User: The target is the bacterial flagellar protein FliS.

Target sequence: MDTRKAILSYQYSERMKSGLIIGTQLLEQLISLKSEEEISGGKKVLIWYIEGLLRELRIAENVLGTFEYEGLERKLMELIGRIQMSQYQEAQRSFSESISLVTTSCQHSMSYLIEKKLV

Starting minibinder: SKKKFKKYVKLHMKVIKKIIKKNGKDLKELLYNDLKLDLEAYKIIFGKPDPKLTKEVEKFYKSL

The predicted pose of the binder on its target:
């Protein structure tokens, strides 16, 4: 790992962590909806949101390398499928696993920055 | 694991302290929000908040 990649990895990890937490909260709100029309609309909006996270991830992978967040793209695609199929408990688990992946990567970046006295 | 995540949060506090030391206290609120997100991440991953970790983050903020 080099300095530029460590700084960018920290920044993208924080952004993705925040985005996944917001996604989890949106899913909690979706589950609480009562009408079929609200649920249908909420599913579409949440799926569009996750597609946005997927675009941000692909940008990050282009900058940092494809193995920085190994498995995260698959989990985001799984999330979309789970929400489409109304498998909300499974989607919650996928969000949780995704956050864990991102914080693990972030921990490595922060350790490097401290070790090199770049912060 | 819970231990690994708590180590992550403590490392994050160290990074934030160093950034504030070098760049000034006006970043305090922005960077504290990152730690509050870590507490929310803990709750999502492990199902419930950790009161000790929460107090640690709050004490850290007051020490800034």
């Amino acid at each position: 790992m080099d300095t530029r990649k460590a700084i960018l990895s920290y920044q993208y990890s924080e952004r993705m962590k925040s985005g996944l937490i917001i996604g989890t909260q949106l899913l909690e709100q979706l589950i609480s909806l009562k009408s079929e029309e609200e649920i249908s609309g909420g599913k579409k909006v949440l799926i569009w949101y996750i597609e946005g996270l997927l675009r941000e991830l692909r940008i990050a992978e282009n900058v940092l390398g494809t193995f920085e967040y190994e498995g995260l793209e698959r989990k985001l695609m799984e999330l979309i499928g789970r929400i489409q199929m109304s498998q909300y408990q499974e989607a919650q688990r996928s969000f949780s696993e995704s956050i864990s992946l991102v914080t693990t990567s972030c921990q490595h970046s922060m350790s490097y920055l401290i070790e090199k006295k770049l912060v | 694991s819970k231990k690994k995540f708590k180590k992550y949060v403590k490392l994050h506090m160290k990074v934030i302290k160093k950034i504030i030391k070098k760049n000034g206290k006006d970043l305090k609120e922005l960077l504290y929000n990152d730690l509050k997100l870590d507490l929310e991440a803990y709750k999502i991953i492990f199902g419930k908040p950790d009161p000790k970790l929460t107090k640690e983050v709050e004490k850290f903020y007051k020490s800034l």

Every structure and binding outcome here comes from computation, not experiment. How does the binder fare with L11W+I44D?

Advisor: Binder L11 rests against target Q107, M110, S111 and I114, and I44 against target I21, T24, S96 and I99. This candidate is far inferior by the score and yields no reliable pose. Crowding by tryptophan or burial of a charge could be responsible.

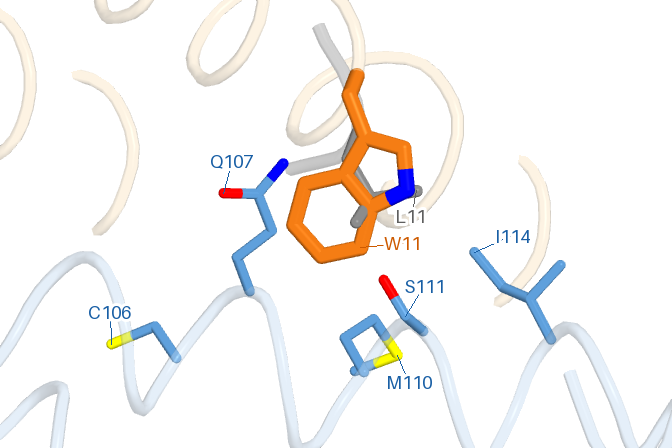
L11W near target Q107, M110, S111 and I114, with the old side chain gray, the new one orange and target residues blue. The close-ups each come from a single predicted structure, whose polar contacts are dashed; only those that persist from model to model count as bonds in the text.

User: What about H12W?

Advisor: H12, in the binder's first helix, hydrogen-bonds to target Y10 and touches M110. The modelled interaction gets weaker. Tryptophan keeps only M110, and binder Y8 loses its hydrogen bonds to target E14 and K17, so the larger ring may disturb its neighbour.

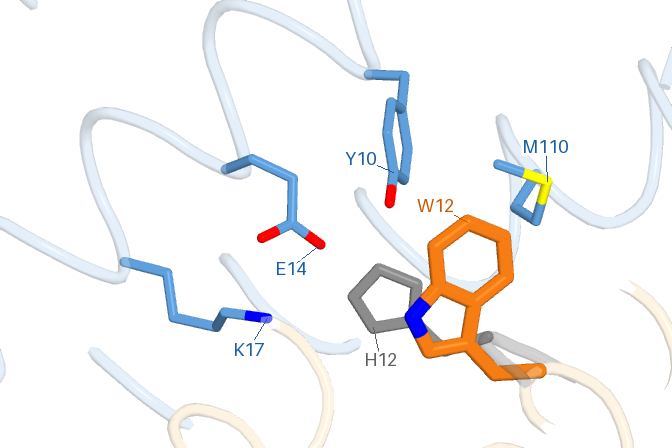
H12W with target Y10, E14, K17 and M110.

User: And K7E+K18R?

Advisor: In the first helix, K7 grazes target Q107 and K18 meets target V119. The pair is predicted to strengthen binding and becomes the parent sequence. E7 stays peripheral, while R18 also reaches target I114, although binder Y8 loses its bond to target E14. Either arginine's reach or the altered charge could help.

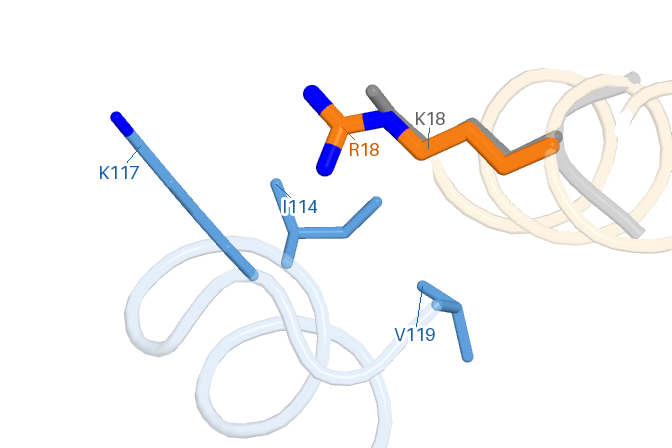
K18R beside target I114, K117 and V119.

User: What does Y8S do?

Advisor: Binder Y8 hydrogen-bonds to target K17 and lies across T103, C106, Q107 and M110. This candidate is predicted to bind more weakly. Serine retains only Q107, probably being too short to cover that surface or reach K17.

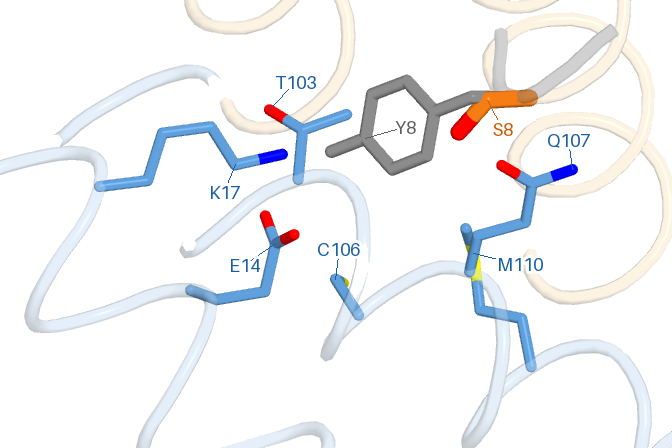
Y8S among target K17, T103, C106, Q107 and M110.

User: How about H12K+A41L?

Advisor: Binder H12 engages target Y10 and M110, while A41, in the second helix, just brushes target I21 and I99. The pair is predicted to destabilize the complex greatly. No dependable pose emerges, so contacts cannot show which substitution is responsible.

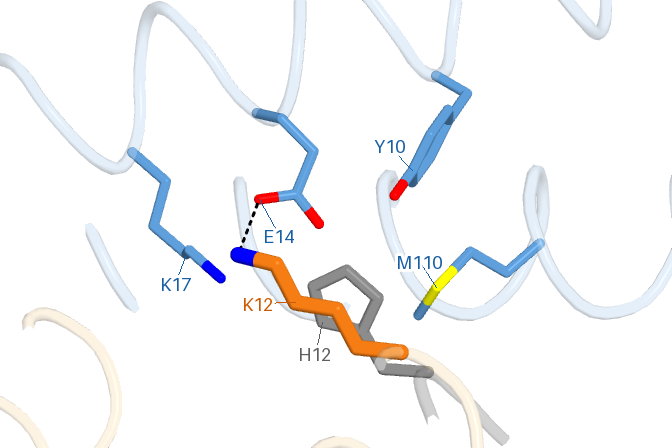
H12K near target Y10, E14, K17 and M110.

User: What happens with L37D?

Advisor: L37, in the second helix, leans on target I21. The modelled interaction gets stronger, and L37D joins the parent sequence. Aspartate still touches I21, while new hydrogen bonds link binder H12 to target E14 and the backbone of binder D34 to target K17. An acid may suit the surroundings of K17 and let neighbouring residues settle closer.

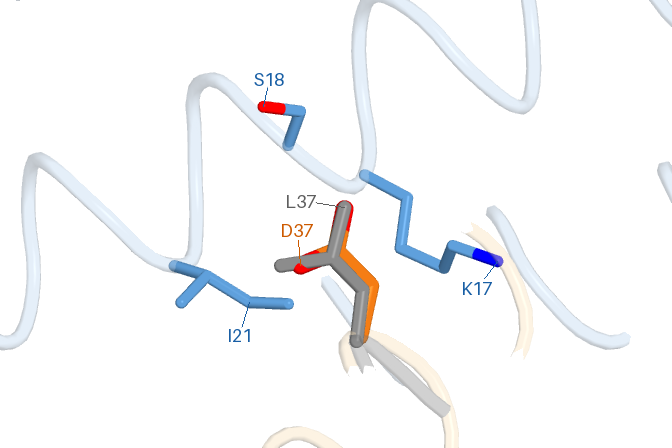
L37D with target K17, S18 and I21.

User: And I19W?

Advisor: In this parent, binder I19 touches target V119. The score is essentially unchanged, so the parent stays. Tryptophan finds no lasting target contact, suggesting that this first-helix position contributes little.

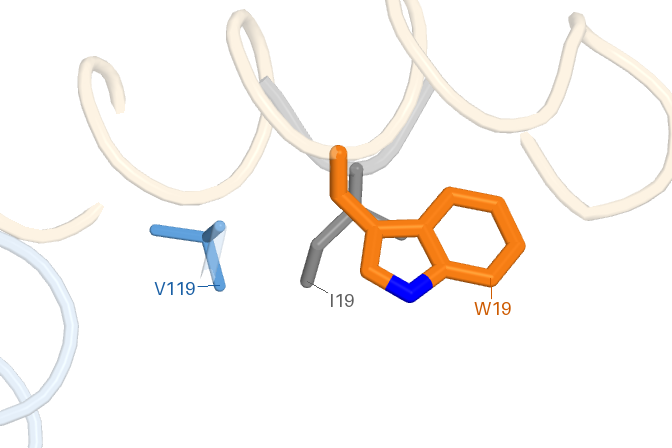
I19W beside target V119.

User: What comes of V15I+E40Q?

Advisor: Binder V15 sits against target M110 and I114, and E40 against target I21. The pair is predicted to weaken binding. Both positions keep their partners, but binder I19 leaves target V119. Extra bulk at 15 might shift the helix, though neither substitution is isolated.

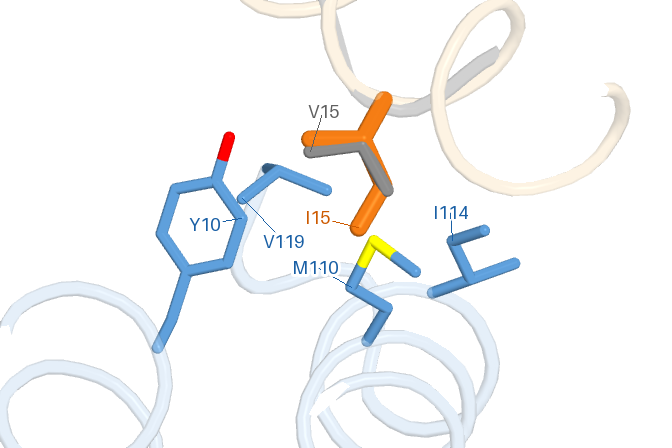
V15I near target M110, I114 and V119.

User: How does K14Y compare?

Advisor: K14, in the first helix, contacts target I114. Predicted binding stays about level, and the substitution is not kept. Tyrosine meets I114 too, apparently offering no net advantage over lysine's hydrocarbon stem.

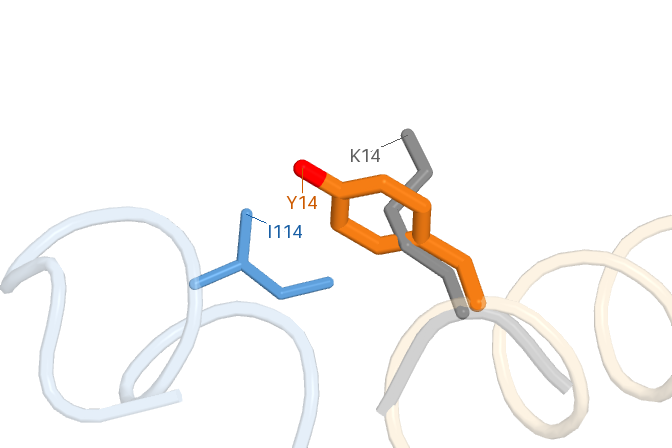
K14Y beside target I114.

User: What about R18I+I45Y?

Advisor: Binder R18 touches target V119, and I45, in the second helix, rests on target I99 and S100. This candidate is inferior by the score. I18 keeps V119, but Y45 trades I99 for S96, and binder F5 loses target T103. Tyrosine may fit poorly there, although either substitution could carry the cost.

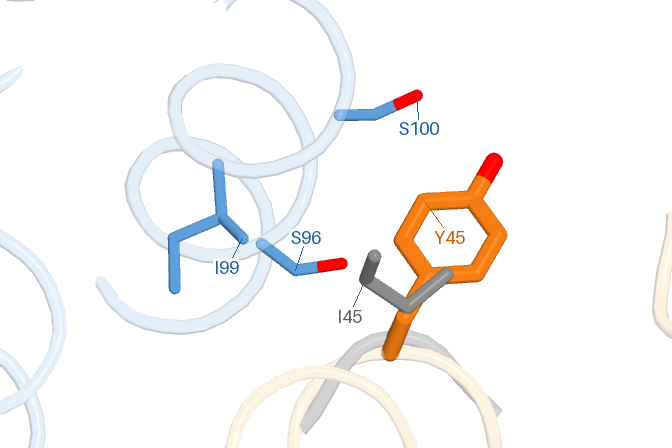
I45Y with target S96, I99 and S100.

User: And R18A?

Advisor: The parent's R18 lies against target V119. The modelled interaction is about as strong as before, and arginine stays. Alanine also touches V119, suggesting that neither length nor positive charge is essential here.

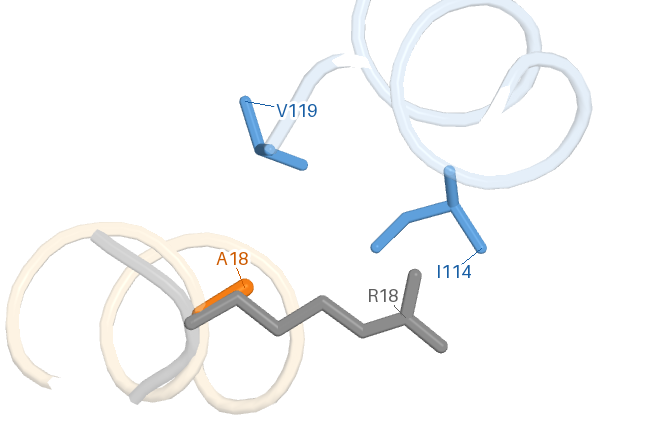
R18A near target I114 and V119.

User: What does E40M do?

Advisor: E40, in the second helix, contacts target I21. The candidate roughly ties with the parent sequence by the score and is not adopted. Methionine makes the same contact, so a more hydrophobic side chain seems to add little.

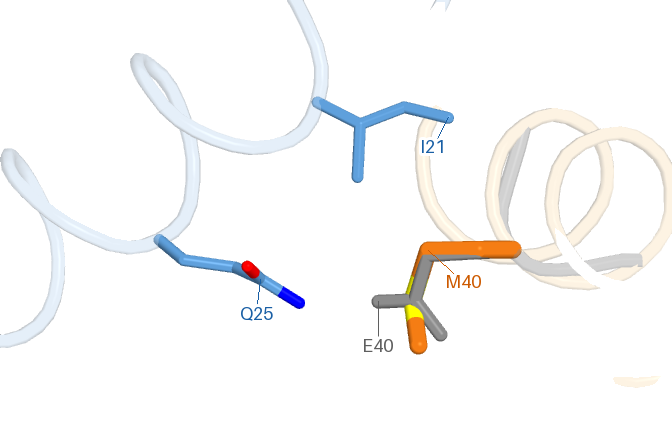
E40M beside target I21 and Q25.

User: How does Y8L+D37N fare?

Advisor: Binder Y8 bonds to target K17 and covers T103, C106, Q107 and M110, while D37 touches target I21. The pair is predicted to destabilize the complex. Leucine loses K17 and C106, whereas asparagine keeps I21. The result echoes Y8S, but removing the charge at 37 may also matter.

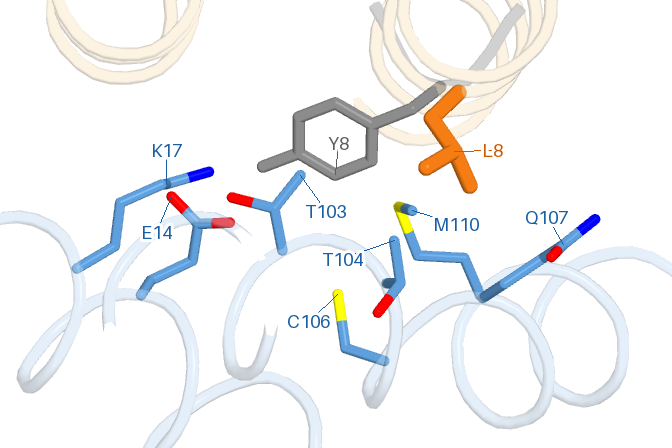
Y8L among target K17, T103, C106, Q107 and M110.

User: What happens with H12E?

Advisor: Binder H12 now hydrogen-bonds to target Y10 and E14 and touches M110. The substitution is predicted to weaken binding. Glutamate keeps M110 and forms a salt bridge with target K17, but gives up both hydrogen bonds and sits near the negative E14. Those costs probably outweigh the bridge.

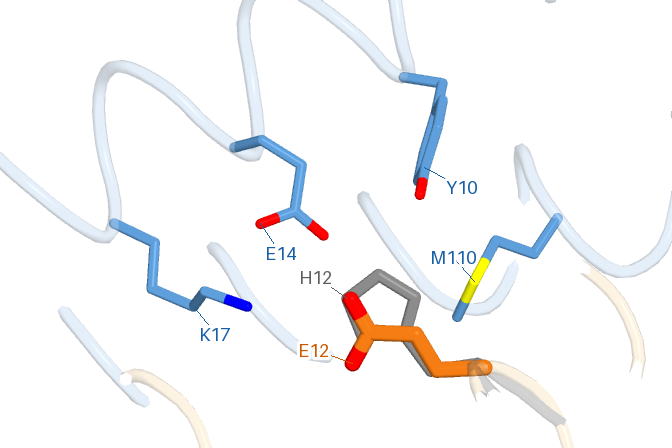
H12E with target Y10, E14, K17 and M110.

User: And D34N?

Advisor: D34, in the second helix, presses against the like-charged target E14, and its backbone bonds to target K17. This candidate is predicted to bind more tightly and becomes the parent sequence. Asparagine keeps both contacts and adds a hydrogen bond to target Y10. That bond and the removed charge likely outweigh two costs at target E14, which loses its bond to binder H12 and lies near the acidic binder D38 again.

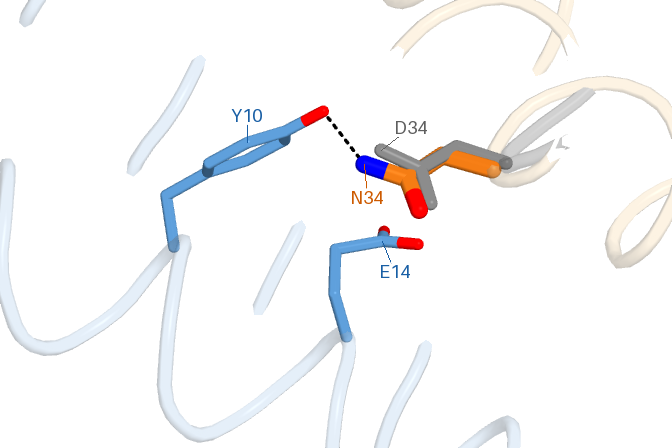
D34N beside target Y10 and E14.

User: What about Y8M+V15I?

Advisor: Binder Y8 spans target K17, T103, C106, Q107 and M110, and V15 meets target M110 and I114. The modelled interaction gets weaker. Methionine loses C106 and the K17 hydrogen bond, while I15 adds target V119. Losing tyrosine is a plausible cause, but V15I also appears in an earlier inferior pair.

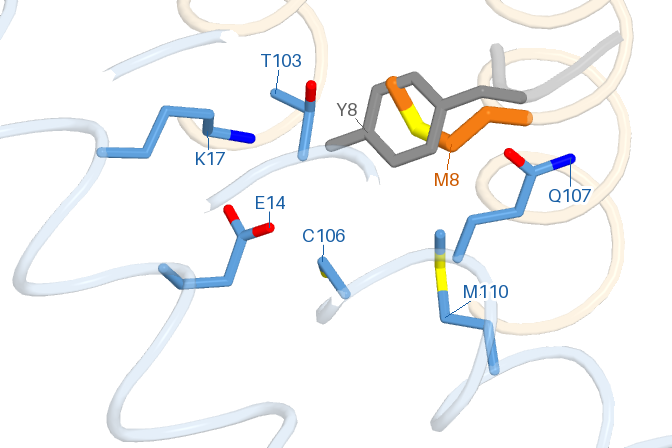
Y8M among target K17, T103, C106, Q107 and M110.

User: How does H12M compare?

Advisor: Binder H12 hydrogen-bonds to target Y10 and nestles against both Y10 and M110. The candidate is predicted to bind much more weakly. Methionine retains only M110, binder Y8 loses its bond to target K17, and binder L11 slips off target M110 and S111. Histidine's compact polar ring probably helps hold this helix in position.

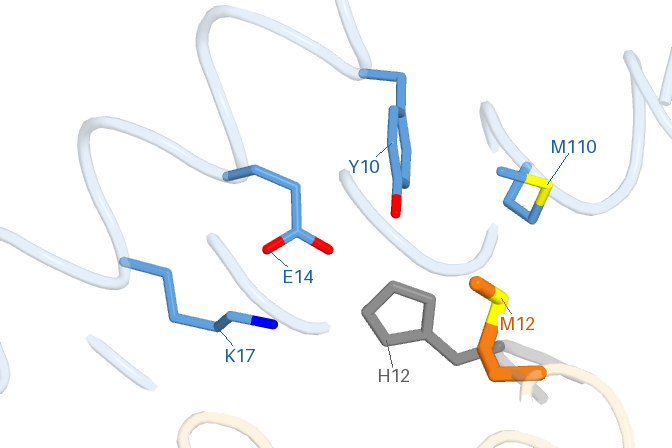
H12M near target Y10, E14, K17 and M110.

User: Which design is best overall, and what does FliS want from a binder?

Advisor: The best carries K7E+K18R+D34N+L37D. It is far superior to the start by the score, with a confidently predicted interface.

Final sequence: SKKKFKEYVKLHMKVIKRIIKKNGKDLKELLYNNLKDDLEAYKIIFGKPDPKLTKEVEKFYKSL

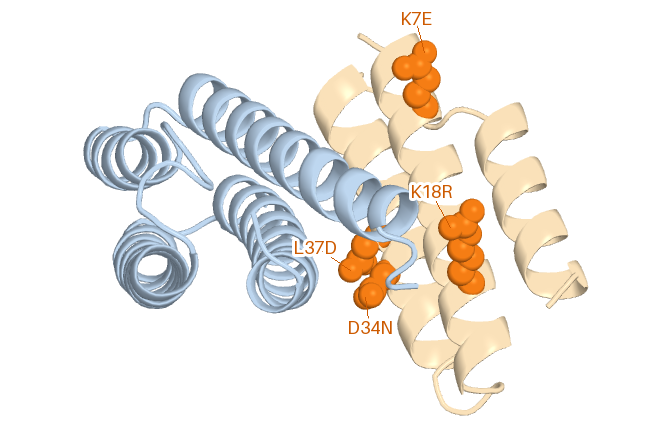
The final complex, with the target pale blue, the binder pale orange and side chains that differ from the start as orange spheres.

On the binder's first helix, the predictions favor tyrosine at 8, bonding to target K17 and covering the surface from T103 to M110, and histidine at 12, bonding to target Y10. Every candidate replacing either is inferior. Hydrophobic F5, L11 and V15 flank them, while I44 and I45 on the second helix cover the target patch around I21 and I99. Support for keeping these comes only from contacts and paired substitutions.

Near target E14 and K17, the predictions favor a neutral amide at binder position 34 and aspartate over leucine at 37, alongside the salt bridge from binder D38 to K17. Binder positions 14, 18, 19 and 40 tolerate the single substitutions tried, without gain. The predictions argue against acids at 12 or 34, next to target E14, and less certainly against added bulk at 11, 15, 41 or 45 or a negative charge at 44.